Mutational analysis of a minibinder against a TetR family regulator

Target, a TetR family transcriptional regulator from Comamonadaceae: MSTDNISSQATDEAETPASPTRGRSRKYTQVLAVINQSAIEVFAADGPQGATTQAIADKAGLSKAQLHYYIESKDALYRQVLLDIIDDWIGVFGFADEAFGARRVLSDLIRRKMLFSFEQPLRSRIFAAEMMRGAPVLRPMMELQSKRRTEQAVAVIRNWMNEGQMGPVDPLLFLFHLWAVTQFYADHAEQVNFFRDSASLDDPKEREYLIAQVTEFLLRGAGVK

Starting binder, 92 residues: MSRLSEYQKYYDENTVLSFIIRYIVQGGPGKFFGLDFDVDYVTDDDVKELAKFQLRIFSGEKLSKEEKRRLFSLLRKAQGGSKDVNDFFDVD

The site had two main parts. Near the target's N-terminus, target residues R22 to T29, Y69 and E72 met a binder loop around D40 and the start of binder helix 3. On an adjoining helical surface, target L83, I86, I90 and M142 offered nonpolar contacts, while the acidic D84, D87 and D88 faced binder helix 2. Nothing was tested in the laboratory, so all structures and effects on binding are computed. Mutations always refer to the binder, and each round was built on, and compared with, the best design so far.

Round 1 introduced Q26->R + V42->K + K52->Q and was predicted to be strongly destabilizing for binding. Loop residue V42 had made backbone hydrogen bonds with target R24 and S25, K52 in helix 3 had formed a salt bridge with target E72, and Q26 in helix 2 had only grazed the target. Glutamine cannot keep that charge pair, but the variant had no reliable pose, and the loss could not be assigned to one mutation.

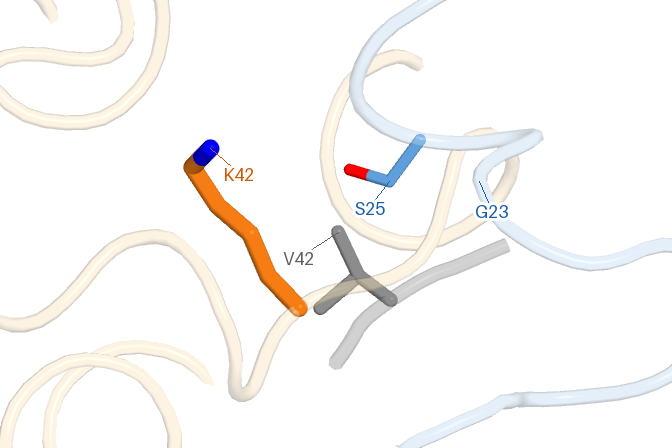
V42->K near target G23 and S25, with the old side chain in gray, the new one in orange and target residues in blue. Only one of the repeated predictions is pictured each time, with dashes for its possible hydrogen bonds; some don't hold up in repeat predictions, and the text doesn't count them.

Taken on its own, S18->G in round 2 appeared to disfavor binding in the model. The serine, in helix 2, had hydrogen-bonded to target D87, which glycine hardly reached. Removing the hydroxyl probably explained the loss, although glycine also tends to loosen helices.

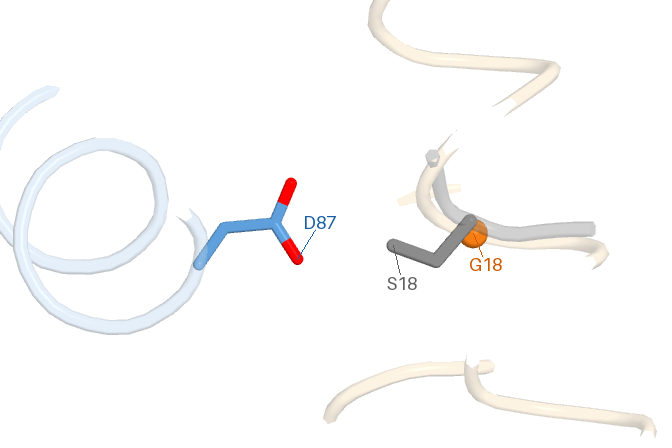
S18->G beside target D87.

For Y41->I in round 3, predicted binding was weakened. This loop residue made only marginal contact before and after, but the pose shifted, and target R26 lost its salt bridge with binder D38 and its packing with binder V39. The tyrosine may have helped to position the loop.

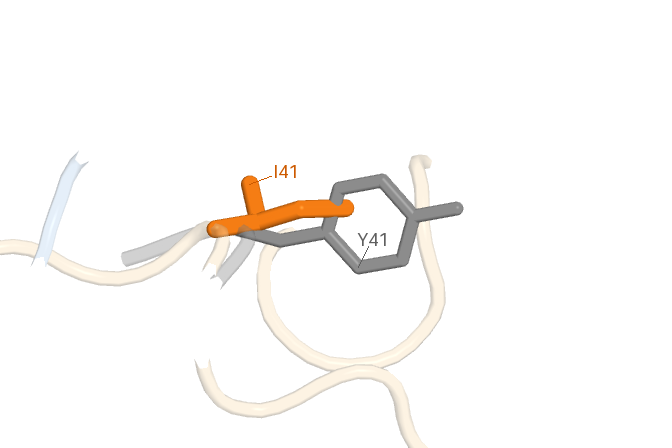
Y41->I, with the old binder laid onto the new pose and no target residue close enough to draw.

Round 4 tested R22->M + L55->I + I57->W, and the computed verdict was a large loss. R22 in helix 2 had formed salt bridges with target D84, D87 and D88. In helix 3, L55 had packed against target L83, and I57 had lightly brushed target Q145. No dependable pose remained. Removing a positive charge from the acidic patch was a plausible cause, but it was not tested separately.

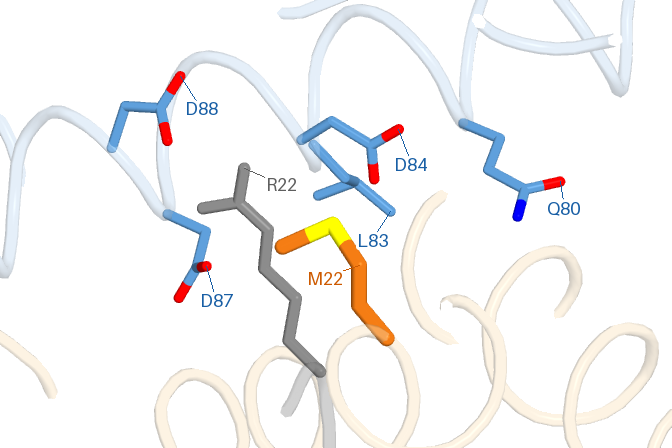
R22->M with target Q80, L83, D84, D87 and D88.

In round 5, A51->R was predicted to give a better binder. The alanine in helix 3 had made no stable contact, whereas arginine packed against target L32 and hydrogen-bonded to the backbone of target Y70. Its long aliphatic stem and polar tip apparently suited a space that alanine could not span. Binder Q54 also gained a hydrogen bond to target Q80, although the salt bridge from binder K9 to target D97 was lost. This variant became the best design so far.

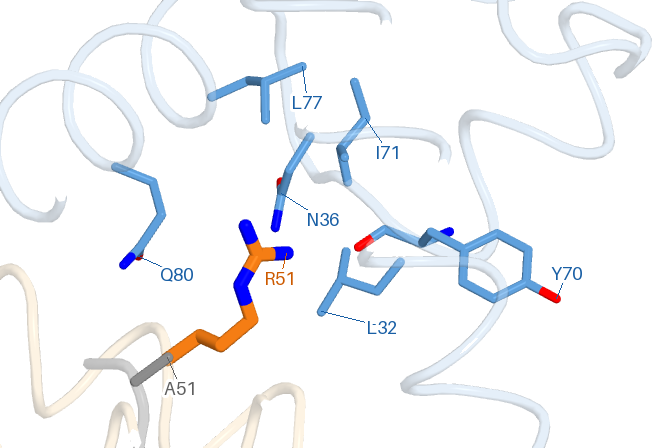
A51->R among target L32, N36, Y70, I71, L77 and Q80.

The mutation in round 6, D40->Y, was predicted to destabilize binding. The loop aspartate had held target R26 through a salt bridge and a hydrogen bond to its backbone. Tyrosine packed against target P20 and R26 but kept neither polar interaction, suggesting that added surface did not compensate for the lost charge.

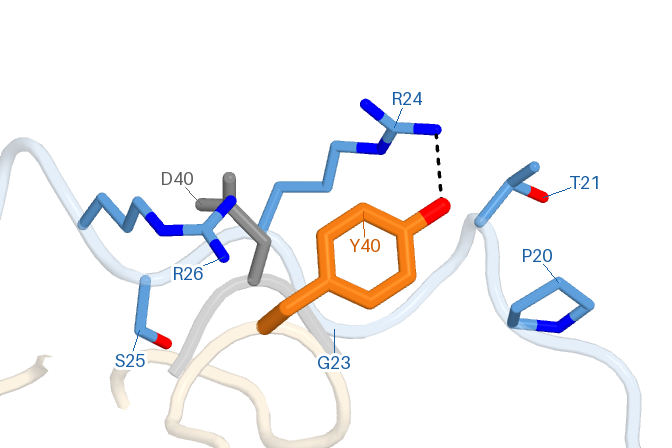
D40->Y beside target P20, T21 and G23 to R26.

E6->K, in round 7, appeared binding-neutral in the model and was not retained. Neither side chain at this helix 1 position engaged the target steadily, which probably explains why a charge reversal was tolerated.

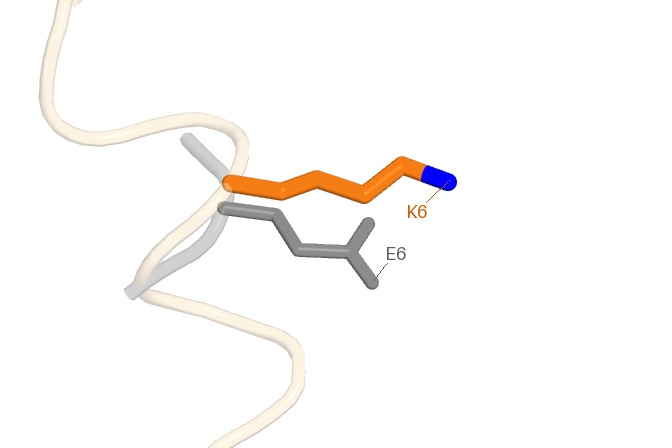
E6->K, with no target residue close enough to draw.

With K48->G in round 8, computed binding was weaker than in the best design so far. The helix 3 lysine had lain against target Y28 and hydrogen-bonded to the backbone of target Y69. Glycine did neither, and binder D44 also stopped packing against target Y69. The position seemed to need a long side chain ending in a hydrogen-bond donor.

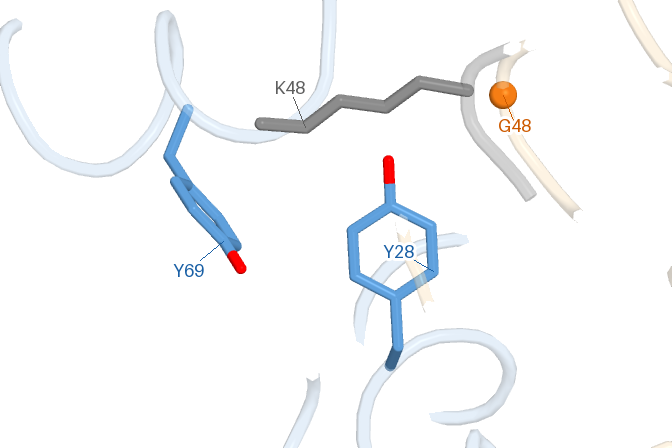
K48->G with target Y28 and Y69.

Round 9 examined G81->N, for which the predicted verdict was neutral. This loop position had no persistent target contact as either glycine or asparagine, and glycine was kept.

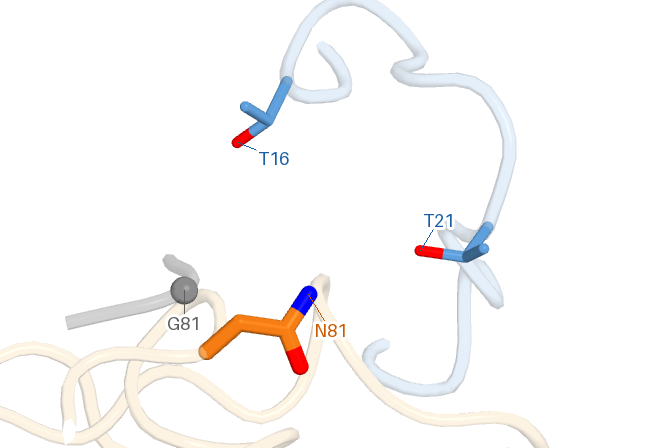
G81->N near target T16 and T21.

In round 10, D44->L was predicted to leave a poorer binder. At the start of helix 3, the aspartate had hydrogen-bonded to target S25 and Y69. Leucine kept a backbone hydrogen bond to S25 and packed against target R24, Y28 and Y69, but its side chain could form no hydrogen bonds. Binder K48 also lost its bond to the target Y69 backbone. Despite the surrounding aromatic rings, this site appeared to prefer a polar group.

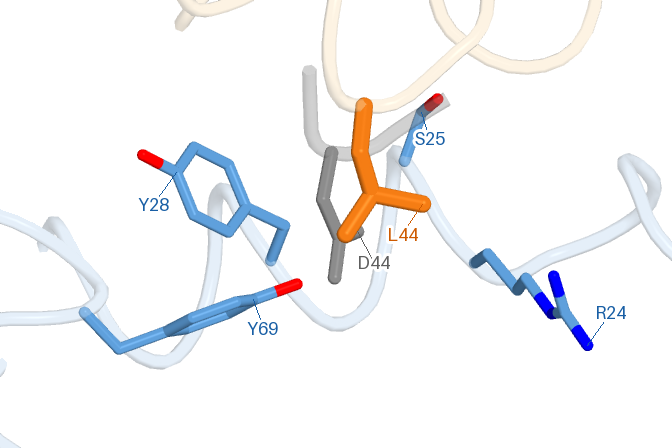
D44->L among target R24, S25, Y28 and Y69.

Round 11 combined S18->A + D40->N + K52->F and was strongly destabilizing for predicted binding. A18 lost the hydrogen bond to target D87. N40 still packed against target R26 and made a backbone hydrogen bond with target R24, but had no salt bridge. F52 lost both packing and charge pairing with target E72. The first two changes echoed rounds 2 and 6, although the share of each mutation was unresolved.

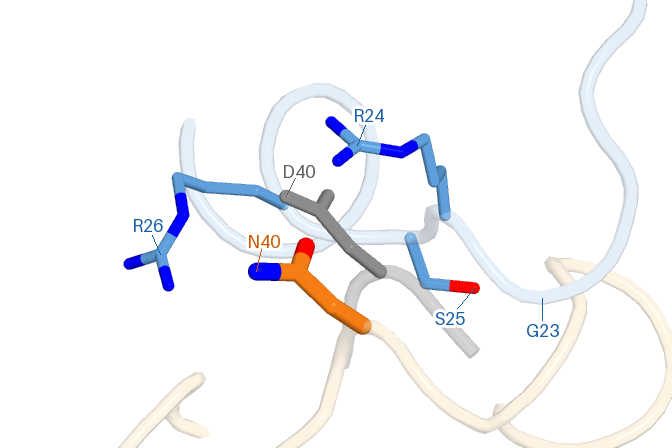
D40->N beside target G23, R24, S25 and R26.

By itself, D46->E in round 12 appeared neutral for modelled binding and was not carried forward. The mutation preserved the charge at a helix 3 position that had no steady target contact in either form. Small contact gains elsewhere brought no clear benefit.

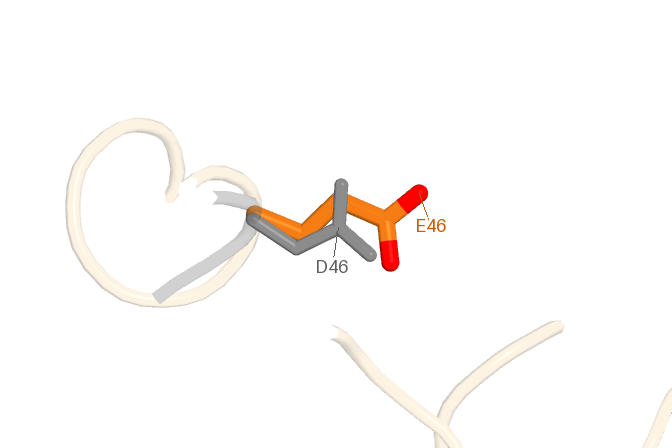
D46->E, with no target residue within drawing range.

For G81->F in round 13, the prediction was weakened binding. Like glycine and asparagine, phenylalanine made no lasting contact with the target, so the contacts did not explain the result. A bulky hydrophobic group may have suited the binder's own loop poorly.

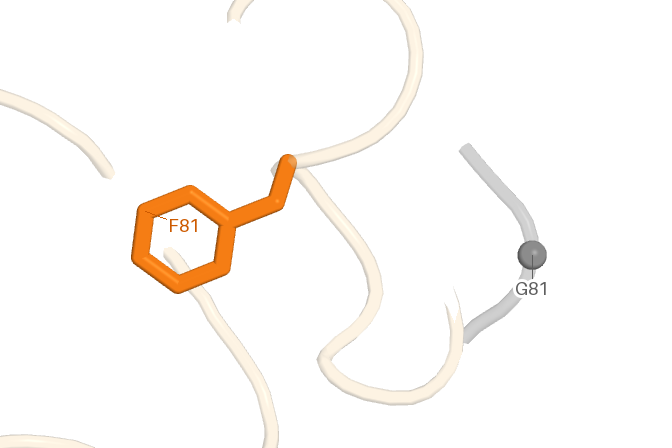
G81->F, with the old binder laid onto the new pose and no target residue near enough to show.

Round 14 tested R51->E and returned a large predicted loss. Glutamate only skimmed target Y28, L32 and Q80, giving up the packing on L32 and the hydrogen bond to the target Y70 backbone. It is shorter than arginine and cannot donate a hydrogen bond to a backbone carbonyl. Together with round 5, this suggested that the position rewarded reach and a positively charged donor.

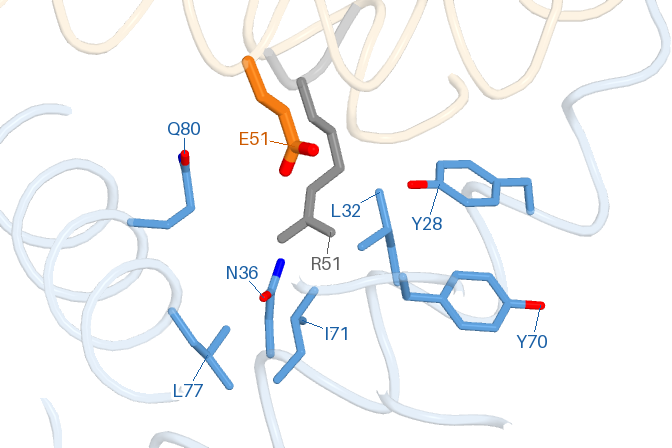
R51->E among target Y28, L32, N36, Y70, I71, L77 and Q80.

In round 15, K48->G + F58->L + K83->L was expected to leave a much poorer binder. K48 had engaged target Y28 and Y69, F58 in helix 3 had packed against target L83, I86, M141 and M142, and binder K83 in helix 5 had made no steady contact. The variant could not be placed on the target with confidence. K48->G had already been unfavorable alone, and the smaller leucine at 58 may have underfilled the hydrophobic patch, but that effect was not isolated.

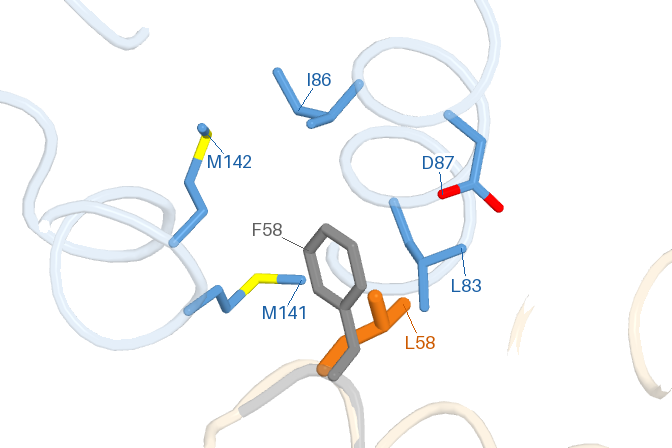
F58->L with target L83, I86, D87, M141 and M142, the variant laid onto the earlier design's pose.

Round 16 introduced G28->K + D44->N + V47->I and was predicted to be stabilizing for binding. Binder loop position 28 made no steady contact before or after. N44 kept the hydrogen bond to target Y69 and packing on target Y28, while losing the bonds to target S25. In helix 3, I47 packed against target S25 and Y28, where valine had met Y28 and T29. Asparagine thus preserved a Y69 bond that leucine had lacked, but no single mutation could be credited with the gain. All three were carried forward.

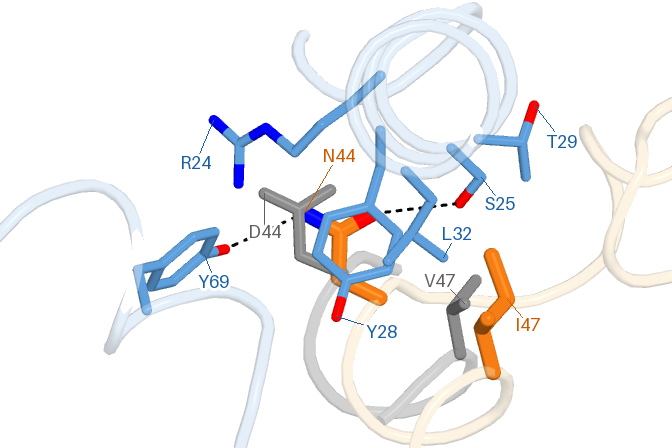
D44->N + V47->I with target R24, S25, Y28, T29, L32 and Y69.

Taken alone, S18->R in round 17 appeared to favor binding in the model. Arginine replaced the serine hydrogen bond to target D87 with a salt bridge. Nearby, binder R22 lost its salt bridge with target D84 and its packing on D87, while binder F58 gained contact with target L138. Since glycine and alanine had both failed to hold D87, the charge pair was the likeliest source of the gain. This became the best design so far.

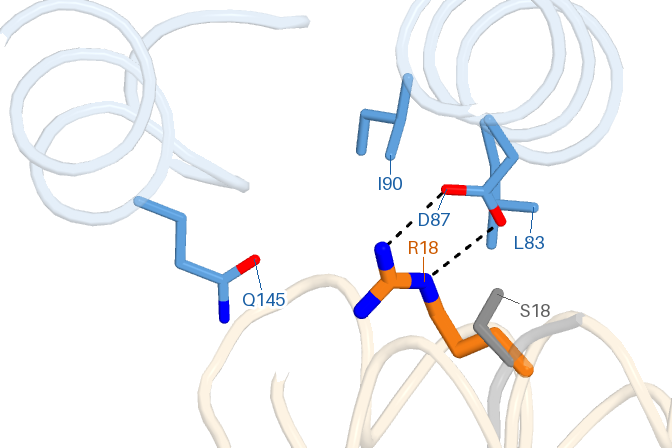
S18->R with target L83, D87, I90 and Q145.

With K48->R in round 18, predicted binding was essentially unchanged, and lysine was kept. Arginine preserved the hydrogen bond to the target Y69 backbone, packed against Y69 and hydrogen-bonded to target Y28 instead of packing on it. Either long basic residue seemed able to supply what glycine could not.

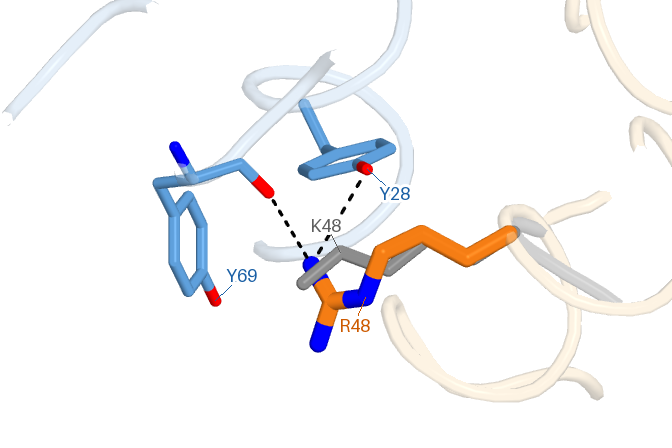
K48->R with target Y28 and Y69.

The best design overall came from round 17 and carried S18->R + G28->K + D44->N + V47->I + A51->R. It had a confidently modelled interface and was predicted to bind far better than the starting design.

Final binder: MSRLSEYQKYYDENTVLRFIIRYIVQGKPGKFFGLDFDVDYVTNDDIKELRKFQLRIFSGEKLSKEEKRRLFSLLRKAQGGSKDVNDFFDVD

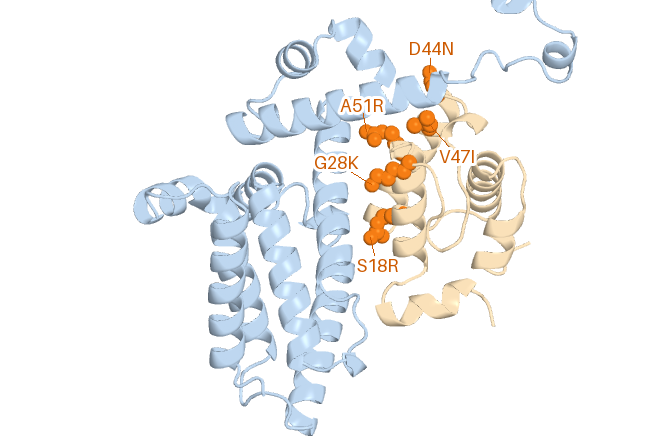
The final complex, with the target in pale blue, the binder in pale orange and side chains that differ from the start as orange spheres.

Overall, the predictions favored a binder that matched the target's charges and reached its backbone with long side chains. The best-supported choices were arginine at binder position 18, opposite target D87; aspartate at 40, opposite target R26; lysine or arginine at 48, beside target Y28 and Y69; and arginine at 51, against target L32. Position 44 favored a small polar residue able to hydrogen-bond to target Y69, and tyrosine was preferred over isoleucine at 41 despite making little direct contact.

Other features were supported only by the modelled contacts and by combined mutations. These were binder R22 at the acidic patch of target D84 and D88, binder K52 opposite target E72, and nonpolar packing by binder I47 on target Y28, L55 on target L83, and F58 on target L83, I86, L138, M141 and M142.

The predictions disfavored glycine at binder positions 18 and 48, an acid at 51, and hydrophobic replacements for the polar residues at 40 and 44. The changes tried away from the interface, at 6, 46 and 81, offered no predicted gain on their own, and phenylalanine at 81 showed that even a position without steady target contact could carry a cost.